Q: The target is a DUF2247 family protein from Listeria.
Target sequence: MFRLLDLVAESGENDLKSYYRWRWVLVNDLLNSIMDKGYVDALLEISEFWLDLKSPVDMPFQFQGVENQLTPQEFYTEEYLSKVVLSHKNWLAAEKERVR
Starting binder, an antibody Fv numbered sequentially along each chain: VH: QVQLQQPGAELVKPGASVKVSCKASGYTSTKYHIYWVKQRPGQGLEWIGRIYLQNGVTNYNQKFKGKATLTVDKSSSTAYMQLSSLTSEDSAVYYCAISGGPTHPGFEYWGQGTSVTVSS VL: DIVMTQSQKFMSTSVGDRVSVTCKASQNILIFVAWYQQKPGQSPKALIYSASNRASGVPDRFTGSGSGTDFTLTISNVQSEDLAEYFCQQLWSGPETFGAGTKLELK

Co-folded model of the target and the binder:
């Protein structure tokens, strides 16, 4: 999956736009895939997703205890998951207009 | 391949200090912590502290504050632990370690350990 | 500090057996436990992270289970090379403390 994105990005300017459109679709799918998961599993899946995408500077996410200085007790909660999901939804809305 | 390289042994006198190095290789980033762990013969593992390679921010087990001082040389990806005012209680193997990442919180990579012996 | 208790210091087993090493946390740590194997003269080796996930290269006969305060490392079909000491570690709150260890020996 992410290997295909790397190959698309290497192909030029029009392929960069295709790369960002595919990334948008993958992030949207991520939000759907976590809907039925508990908050620990959901936050771990989101974390793994952005790690697999090589942690781009424009991602709407901060890893636990690396950039955000949250303890595990502060990060792994239903409340924090809701904030992360909202941040991704807002990001998707803005990103959709940019890659249109 | 992530690897952590430590000196094998240090022989030191009571009351002195020792500085143990831990050179990390195989990472392209400095955005990770290096952890330090003490193991006395026949005893368990004690978490000493950690240091963020990128900016040198430390977190210590309160038990080791004043005993251990953690530093980094970012340009060489080398962490250092200085142990001060050495006593026989400080004789142990000291490991450095790195976690598997934000989603792999356990210590996946370990140095070979440095045996510190405090004797006259 | 969170205390991780491994109530059995020694366990005897035979090749082919199923053995379970237990670890109890002094408070709820959700799934944030790791398990390590240490052989004499060697560094610890990661086996399990987040209670039930095998680290890279770890045989399927090692399984982790539990959540909250009670955690178990199970070794099915014990092999002679599994003679080692096993440690749990909590990664919920600093200092990220270890259990005292359980040494697995052949009968």
């Amino acid at each position: 999956m992410f290997r295909l994105l790397d190959l698309v990005a290497e192909s030029g300017e029009n392929d960069l736009k295709s790369y960002y459109r595919w990334r948008w679709v993958l992030v949207n799918d991520l939000l759907n895939s976590i809907m039925d998961k508990g908050y620990v599993d959901a936050l771990l899946e989101i974390s793994e997703f952005w790690l697999d995408l090589k942690s781009p500077v424009d991602m709407p996410f901060q890893f636990q205890g690396v950039e955000n200085q949250l303890t595990p007790q502060e990060f792994y909660t239903e409340e924090y998951l809701s904030k992360v999901v909202l941040s991704h939804k807002n990001w998707l809305a803005a990103e959709k207009e940019r890659v249109r | 391949q992530v690897q952590l390289q430590q000196p094998g042994a240090e022989l030191v006198k009571p009351g002195a200090s020792v500085k143990v190095s831990c050179k990390a290789s195989g990472y392209t980033s400095t955005k990770y912590h290096i952890y330090w762990v003490k193991q006395r013969p026949g005893q368990g593992l004690e978490w000493i502290g950690r240091i963020y390679l990128q900016n040198g921010v430390t977190n210590y087990n309160q038990k080791f504050k004043g005993k251990a001082t953690l530093t980094v040389d970012k340009s060489s990806s080398t962490a250092y632990m200085q142990l001060s005012s050495l006593t026989s209680e400080d004789s142990a193997v000291y490991y450095c370690a790195i976690s598997g990442g934000p989603t792999h919180p356990g210590f996946e990579y370990w140095g070979q350990g440095t045996s510190v012996t405090v004797s006259s | 500090d969170i205390v991780m208790t491994q109530s059995q210091k020694f366990m005897s087993t035979s090749v082919g057996d199923r053995v379970s090493v237990t670890c109890k946390a002094s408070q709820n740590i959700l799934i944030f436990v790791a398990w390590y194997q240490q052989k004499p003269g060697q560094s610890p080796k990661a086996l399990i992270y987040s209670a039930s996930n095998r680290a890279s290269g770890v045989p399927d006969r090692f399984t982790g289970s539990g959540s909250g305060t009670d955690f178990t490392l199970t070794i099915s079909n014990v092999q002679s090379e599994d003679l080692a000491e096993y440690f749990c570690q909590q990664l919920w709150s600093g200092p990220e403390t270890f259990g005292a260890g359980t040494k697995l020996e052949l009968k």
Every structure and every binding outcome discussed here is computed, not measured.
Take the first candidate, L:W92S, in CDR-L3. True or false: it is predicted to bind the target less tightly than the baseline, which for now is the starting design.

A: True; it is predicted to bind less tightly, so the baseline stands. In the baseline, L:W92 lies against the target's P72, Q73 and Y76. The serine keeps only Q73, which it touches and hydrogen-bonds. L:F32 picks up P72 and the backbone of L:N28 hydrogen-bonds to Q73, but H:T103 loses L51. A likely reason for the drop is that a small polar side chain cannot replace the broad aromatic surface that covered P72 and Y76.

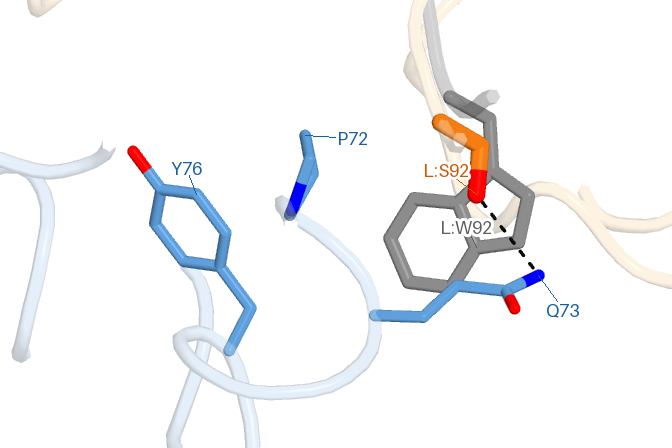
Close-up of L:W92S with the target's P72, Q73 and Y76; the old side chain is gray, the new one orange and the target's residues blue. Here and below, any dashes link polar atoms that lie close in one sampled model; a bond that most other predictions lack is treated as absent in the text.

Q: Next is L:G94L, also in CDR-L3. Sort it into one of three bins: stronger binder, weaker binder, or no change.

A: Stronger binder, by prediction, and L94 joins the baseline. L:G94 has no steady contact with the target, while the leucine packs against T71. The heavy chain also gains: H:K31 now rests on V66, H:H33 hydrogen-bonds to Q69, and the side chain of H:Y52 hydrogen-bonds to the backbone of V66. Glycine has no side chain to offer, so the simplest inference is that leucine adds useful contact surface at the edge of the site.

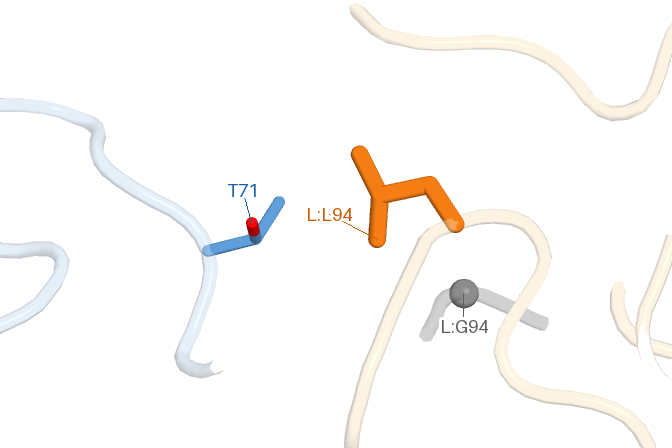
Close-up of L:G94L with the target's T71.

Q: Now a CDR-H3 candidate, H:P102G. Is it a neutral change as far as predicted binding goes?

A: No, it is predicted to be detrimental, and the baseline keeps its proline. H:P102 packs against L51 and F63, two hydrophobic residues of the target. The glycine makes no steady contact at all. Around it, H:K31 loses V66, H:T103 loses L44, and H:H33 trades its hydrogen bond to Q69 for simple packing. The probable cause is the loss of a nonpolar side chain from a nonpolar spot.

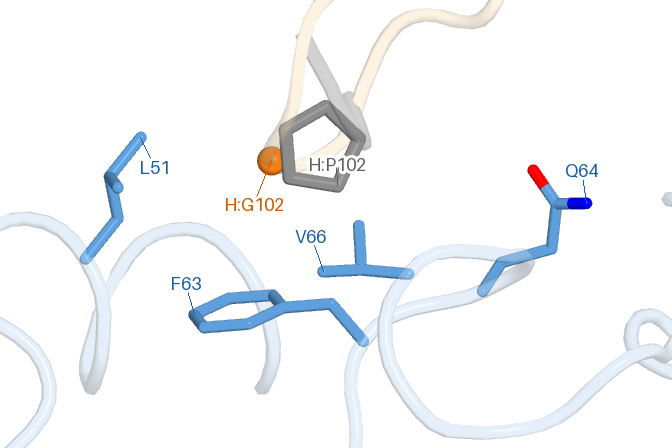
Close-up of H:P102G with the target's L51, F63, Q64 and V66.

Q: The same position goes the other way in size with H:P102Y, paired with L:S93G in CDR-L3. Does the pair impair predicted binding to the target?

A: Yes, binding is predicted to be badly impaired, and neither change is kept. Y102 holds on to L51 and F63 and even adds V66. L:S93, which packs on Q73, becomes a glycine that only grazes T71 and Q73. Elsewhere, H:K31 loses both its packing on V66 and its salt bridge with E67. H:H33 gives up its hydrogen bond to Q69 but still packs there, and H:R50 and H:V57 gain contacts with Q69. The lost salt bridge may be part of the cost, but the two changes came together and the blame cannot be divided.

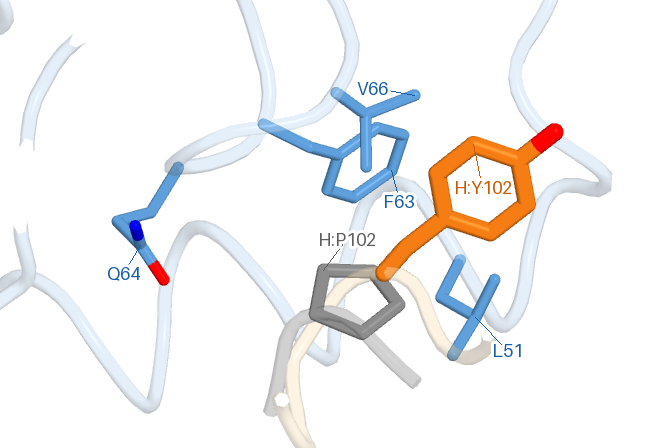
Close-up of H:P102Y with the target's L51, F63, Q64 and V66.

Q: That brings up H:K31 itself, in CDR-H1. Give a verdict on H:K31I: tighter, looser, or same predicted binding?

A: Looser, by prediction, so lysine stays in the baseline. H:K31 packs on V66 and E67 and forms a salt bridge with E67. Isoleucine keeps the V66 contact only. H:Y52 switches its hydrogen bond from the backbone of V66 to E67 and no longer packs on Q69, and L:L94 loses T71. The likely reason is charge: isoleucine can sit against a valine, but it cannot pair with the acidic E67.

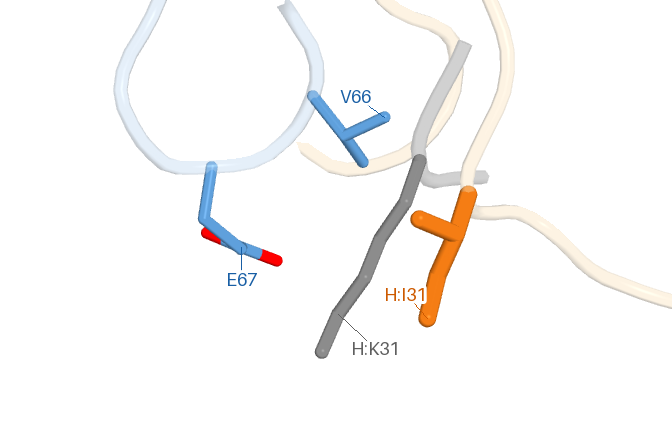
Close-up of H:K31I with the target's V66 and E67.

Q: Back to CDR-H3 for H:T103Y. True or false: this variant is predicted to bind less tightly than the baseline.

A: True, and by a wide margin in the prediction; T103 stays. The threonine packs on L44, S47, E48 and L51. The tyrosine keeps all of those except L44, and its side chain gains hydrogen bonds to the backbone of S47 and E48. Farther off, H:K31 loses V66 and H:H33 loses its hydrogen bond to Q69. New hydrogen bonds evidently do not make up for the change. Tyrosine is much bulkier than threonine, so it may be too large for this spot without disturbing the contacts around it.

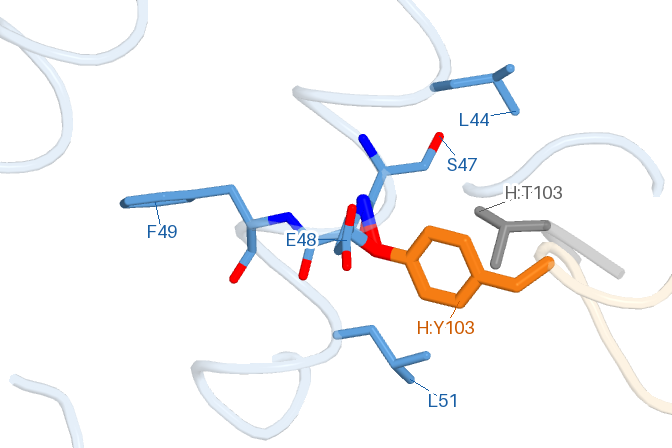
Close-up of H:T103Y with the target's L44, S47, E48, F49 and L51.

Q: And the smaller option, H:T103A? Stronger binder, weaker binder, or no change?

A: Weaker binder, by prediction, though the drop is not as large as with tyrosine. The baseline is unchanged. Alanine keeps S47 but loses L44, E48 and L51. H:K31 also loses its packing on V66 and E67, and H:H33 its hydrogen bond to Q69, while the backbone of L:W92 gains one to Q73. Alanine is probably too small to fill the space that threonine fills.

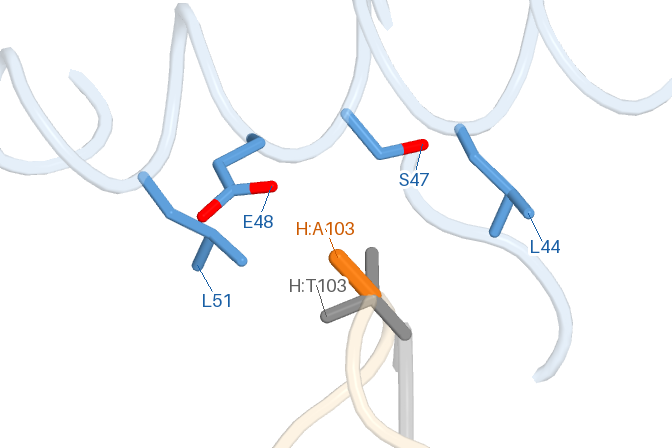
Close-up of H:T103A with the target's L44, S47, E48 and L51.

Q: H:K31 comes up again, this time as H:K31V. Is that neutral for predicted binding?

A: No, it is predicted to be detrimental, and lysine remains. The packing on V66 and E67 and the salt bridge with E67 all go, and the valine has no steady contact in their place. H:Y52 loses its hydrogen bond to the backbone of V66, while H:H33 gains one to the backbone of G65. As with isoleucine, an uncharged side chain cannot pair with E67, which is the likeliest common reason.

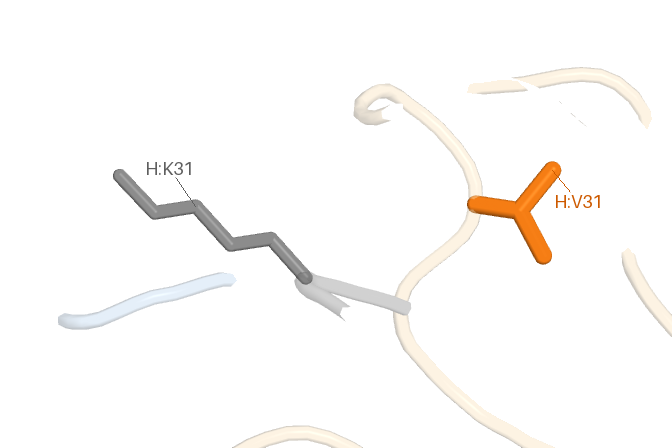
Close-up of H:K31V, with the old binder laid onto the new pose; no target residue is close enough to be drawn.

Q: On the light chain, a candidate combines L:I31L in CDR-L1 with L:W92M in CDR-L3. Does it impair predicted binding?

A: Yes, severely, according to the prediction, and both original residues stay. The direct contacts give little warning. L31 packs on V40 more firmly than I31, which only brushes it, and M92 keeps W92's packing on P72 and Q73 along with the backbone-to-backbone hydrogen bond to Q73. H:K31 loses its packing on E67, and H:Y52 loses Q69. Those losses hardly explain so large a drop. Methionine does remove the aromatic ring at 92, which may matter, but this pair cannot show which change is responsible.

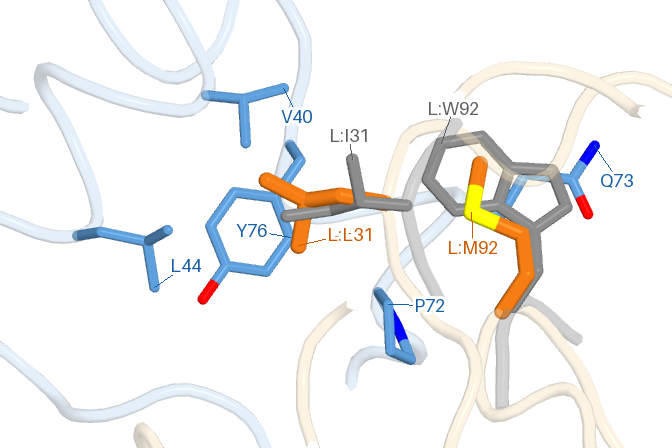
Close-up of L:W92M and L:I31L with the target's V40, L44, P72, Q73 and Y76.

Q: What if position 92 stays aromatic, as in L:W92F? Tighter, looser, or same predicted binding?

A: Tighter, by prediction, and F92 is carried forward. The contacts do not reveal why: phenylalanine packs on P72 and Q73 just as tryptophan does, with the same backbone-to-backbone hydrogen bond to Q73. One modest inference is that a smaller aromatic ring suits the space better while still covering the proline.

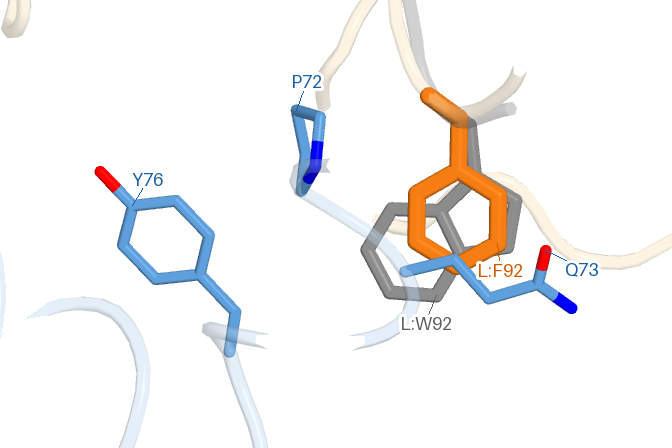
Close-up of L:W92F with the target's P72, Q73 and Y76.

Q: Then consider L:F92Y, which adds a hydroxyl to that ring. True or false: it is predicted to bind less tightly than the baseline.

A: False; predicted binding is roughly equal, and the baseline keeps phenylalanine. Tyrosine has the same packing on P72 and Q73 and the same backbone pairing with Q73. Its hydroxyl makes no hydrogen bond to the target in the model, so it probably adds nothing, while the ring does the work in both versions.

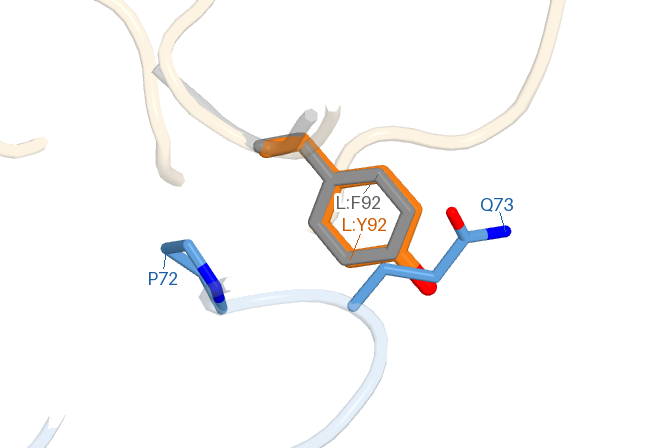
Close-up of L:F92Y with the target's P72 and Q73.

Q: The next candidate joins H:P102G in CDR-H3 with L:F32L in CDR-L1. Which bin: stronger, weaker, or no change?

A: Weaker, and far weaker in the prediction, so neither change is adopted. In the baseline, H:P102 packs on L51 and F63, and L:F32 on P72 and Y76. The model does not place this variant reliably against the target, so there are no new contacts to interpret. H:P102G was already predicted to be harmful by itself, but the share due to L:F32L cannot be read from this pair.

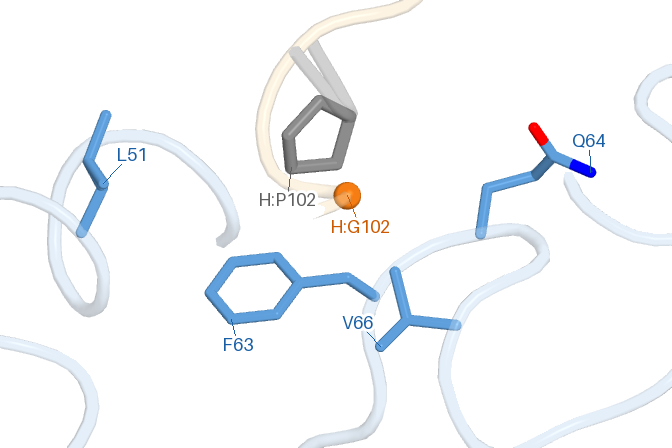
Close-up of H:P102G with the target's L51, F63, Q64 and V66.

Q: Two CDR-L3 changes come together next, L:L91S and L:S93I. Is the pair neutral for predicted binding?

A: No, it is predicted to be detrimental, and the baseline stays put. The contacts do not account for it: residue 91 grazes P72 before and after, and residue 93 packs on Q73 before and after. With both changed at once, neither can be singled out.

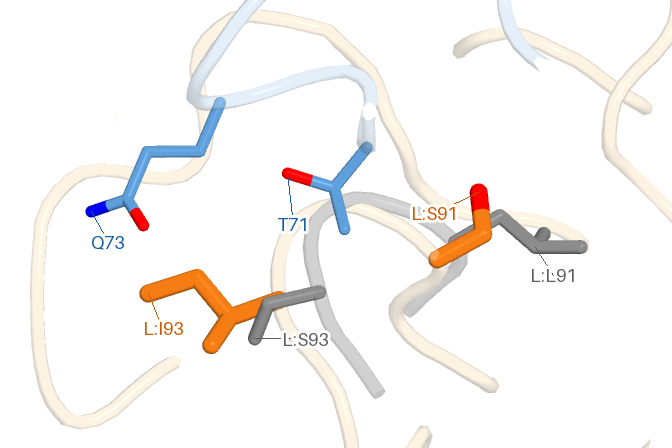
Close-up of L:S93I and L:L91S with the target's T71 and Q73.

Q: Now L:F32L on its own. Does it impair predicted binding?

A: Yes, strongly, by prediction, and phenylalanine stays. L:F32 packs on P72 and Y76 in the baseline, whereas the leucine variant has no dependable modelled placement on the target. Leucine is also hydrophobic, so greasiness alone seems not to be enough here. The likely loss is the flat aromatic ring beside a proline and a tyrosine.

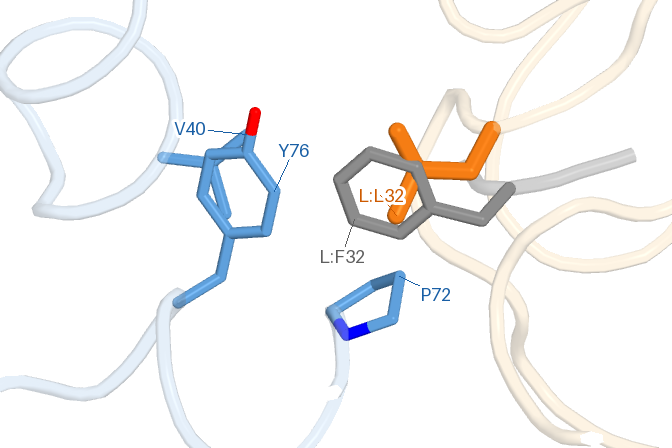
Close-up of L:F32L with the target's V40, P72 and Y76.

Q: Another pair: H:P105L in CDR-H3 with L:L91V in CDR-L3. Tighter, looser, or same?

A: Tighter, by prediction, and both changes enter the baseline. H:P105 has no steady contact, but the leucine packs on P72. V91 only grazes P72, as L91 did. H:P102 shifts from L51 to V66 while keeping F63, L:F32 gains V40, and H:T103 gives up S47 and L51. The new hydrophobic contact from L105 is the plainest candidate for the gain, but no variant separates it from L:L91V.

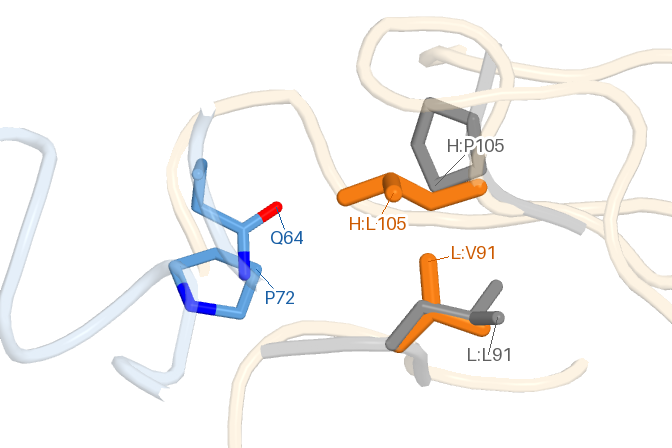
Close-up of H:P105L and L:L91V with the target's Q64 and P72.

Q: H:T103Y returns, now combined with L:F32V. True or false: the variant is predicted to bind less tightly than the baseline.

A: True, and by a large margin in the prediction; both changes are dropped. The baseline's H:T103 packs on L44 and E48 and hydrogen-bonds to E48, while L:F32 packs on V40, P72 and Y76. The variant's position on the target is too uncertain to read contacts from. H:T103Y alone was also predicted to be far worse, so the result fits, but it does not measure the effect of valine at 32.

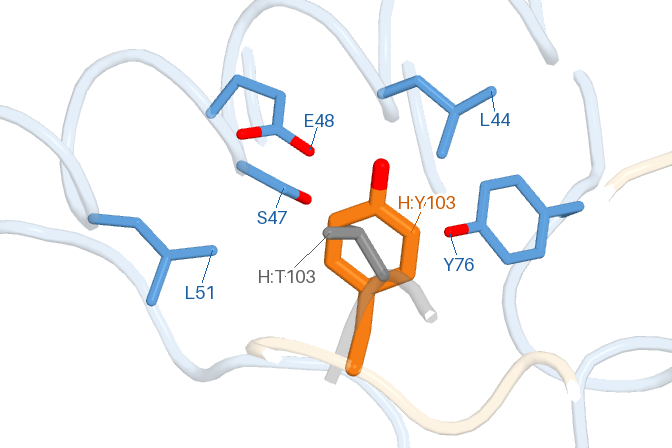
Close-up of H:T103Y, with the variant laid onto the earlier design's pose, and the target's L44, S47, E48, L51 and Y76.

Q: Last comes H:H33T in CDR-H1. Stronger binder, weaker binder, or no change?

A: No change, by prediction, and the baseline keeps histidine. H:H33 hydrogen-bonds to Q69, while the threonine just grazes G65 and Q69. H:K31 loses V66, and H:Y52 trades its hydrogen bond to the backbone of V66 for one to E67. The new bond may offset what is lost, or the histidine's bond may be worth little.

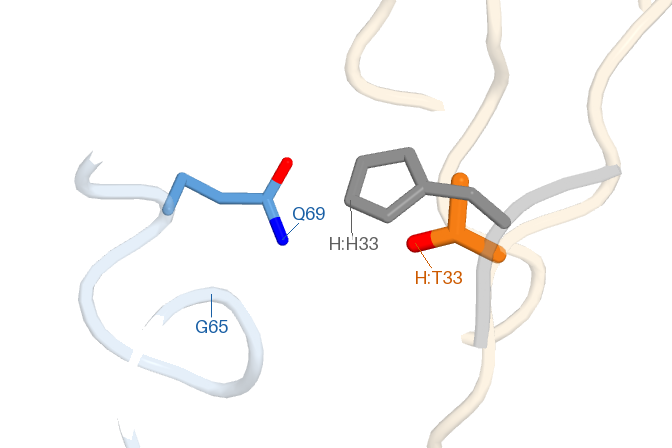
Close-up of H:H33T with the target's G65 and Q69.

Q: Which design ends up best?

A: The one carrying L:G94L, L:W92F, H:P105L and L:L91V. It is predicted to bind far better than the starting design, through a confidently modelled interface.
Final sequence: VH: QVQLQQPGAELVKPGASVKVSCKASGYTSTKYHIYWVKQRPGQGLEWIGRIYLQNGVTNYNQKFKGKATLTVDKSSSTAYMQLSSLTSEDSAVYYCAISGGPTHLGFEYWGQGTSVTVSS VL: DIVMTQSQKFMSTSVGDRVSVTCKASQNILIFVAWYQQKPGQSPKALIYSASNRASGVPDRFTGSGSGTDFTLTISNVQSEDLAEYFCQQVFSLPETFGAGTKLELK

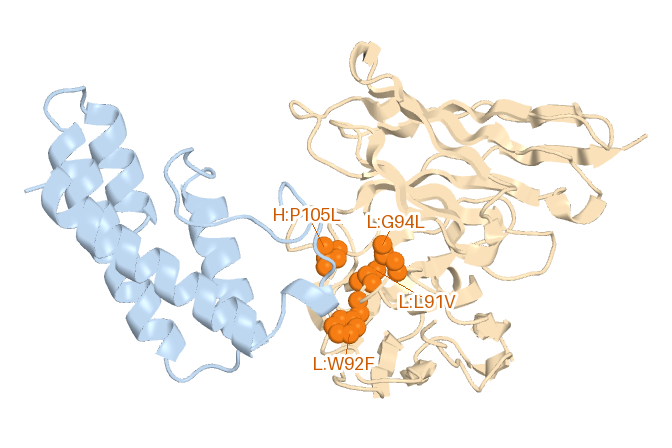
The whole final complex, with the target in pale blue, the binder in pale orange and the side chains that differ from the start as orange spheres.

Q: So what does this target want from a binder?

A: The predictions favor aromatic rings on the light chain around P72, Q73 and Y76. L:F32 looks essential: leucine there is far worse alone, and valine fails in a pair. At L:92, phenylalanine and tyrosine are about equal and tryptophan somewhat weaker; serine is worse, and methionine appears only in a failed pair. Leucine at L:94 is favored over glycine, for contact with T71.

On the heavy chain, position 31 favors a positive charge facing E67, since isoleucine and valine both lose. H:T103 favors a mid-sized side chain near L44 and E48: alanine is worse and tyrosine much worse. H:P102 favors proline against F63 and its hydrophobic neighbors; glycine is worse, and tyrosine is untested alone. H:H33 seems open to change.

Some lessons stay tentative. Leucine at H:105 probably helps by covering P72, but it came with L:L91V. Changes at L:93 appear only in losing pairs, so keeping serine is the cautious choice. Above all, the predictions advise against stripping the ring from L:32, the charge from H:31, or the snug fit from H:103.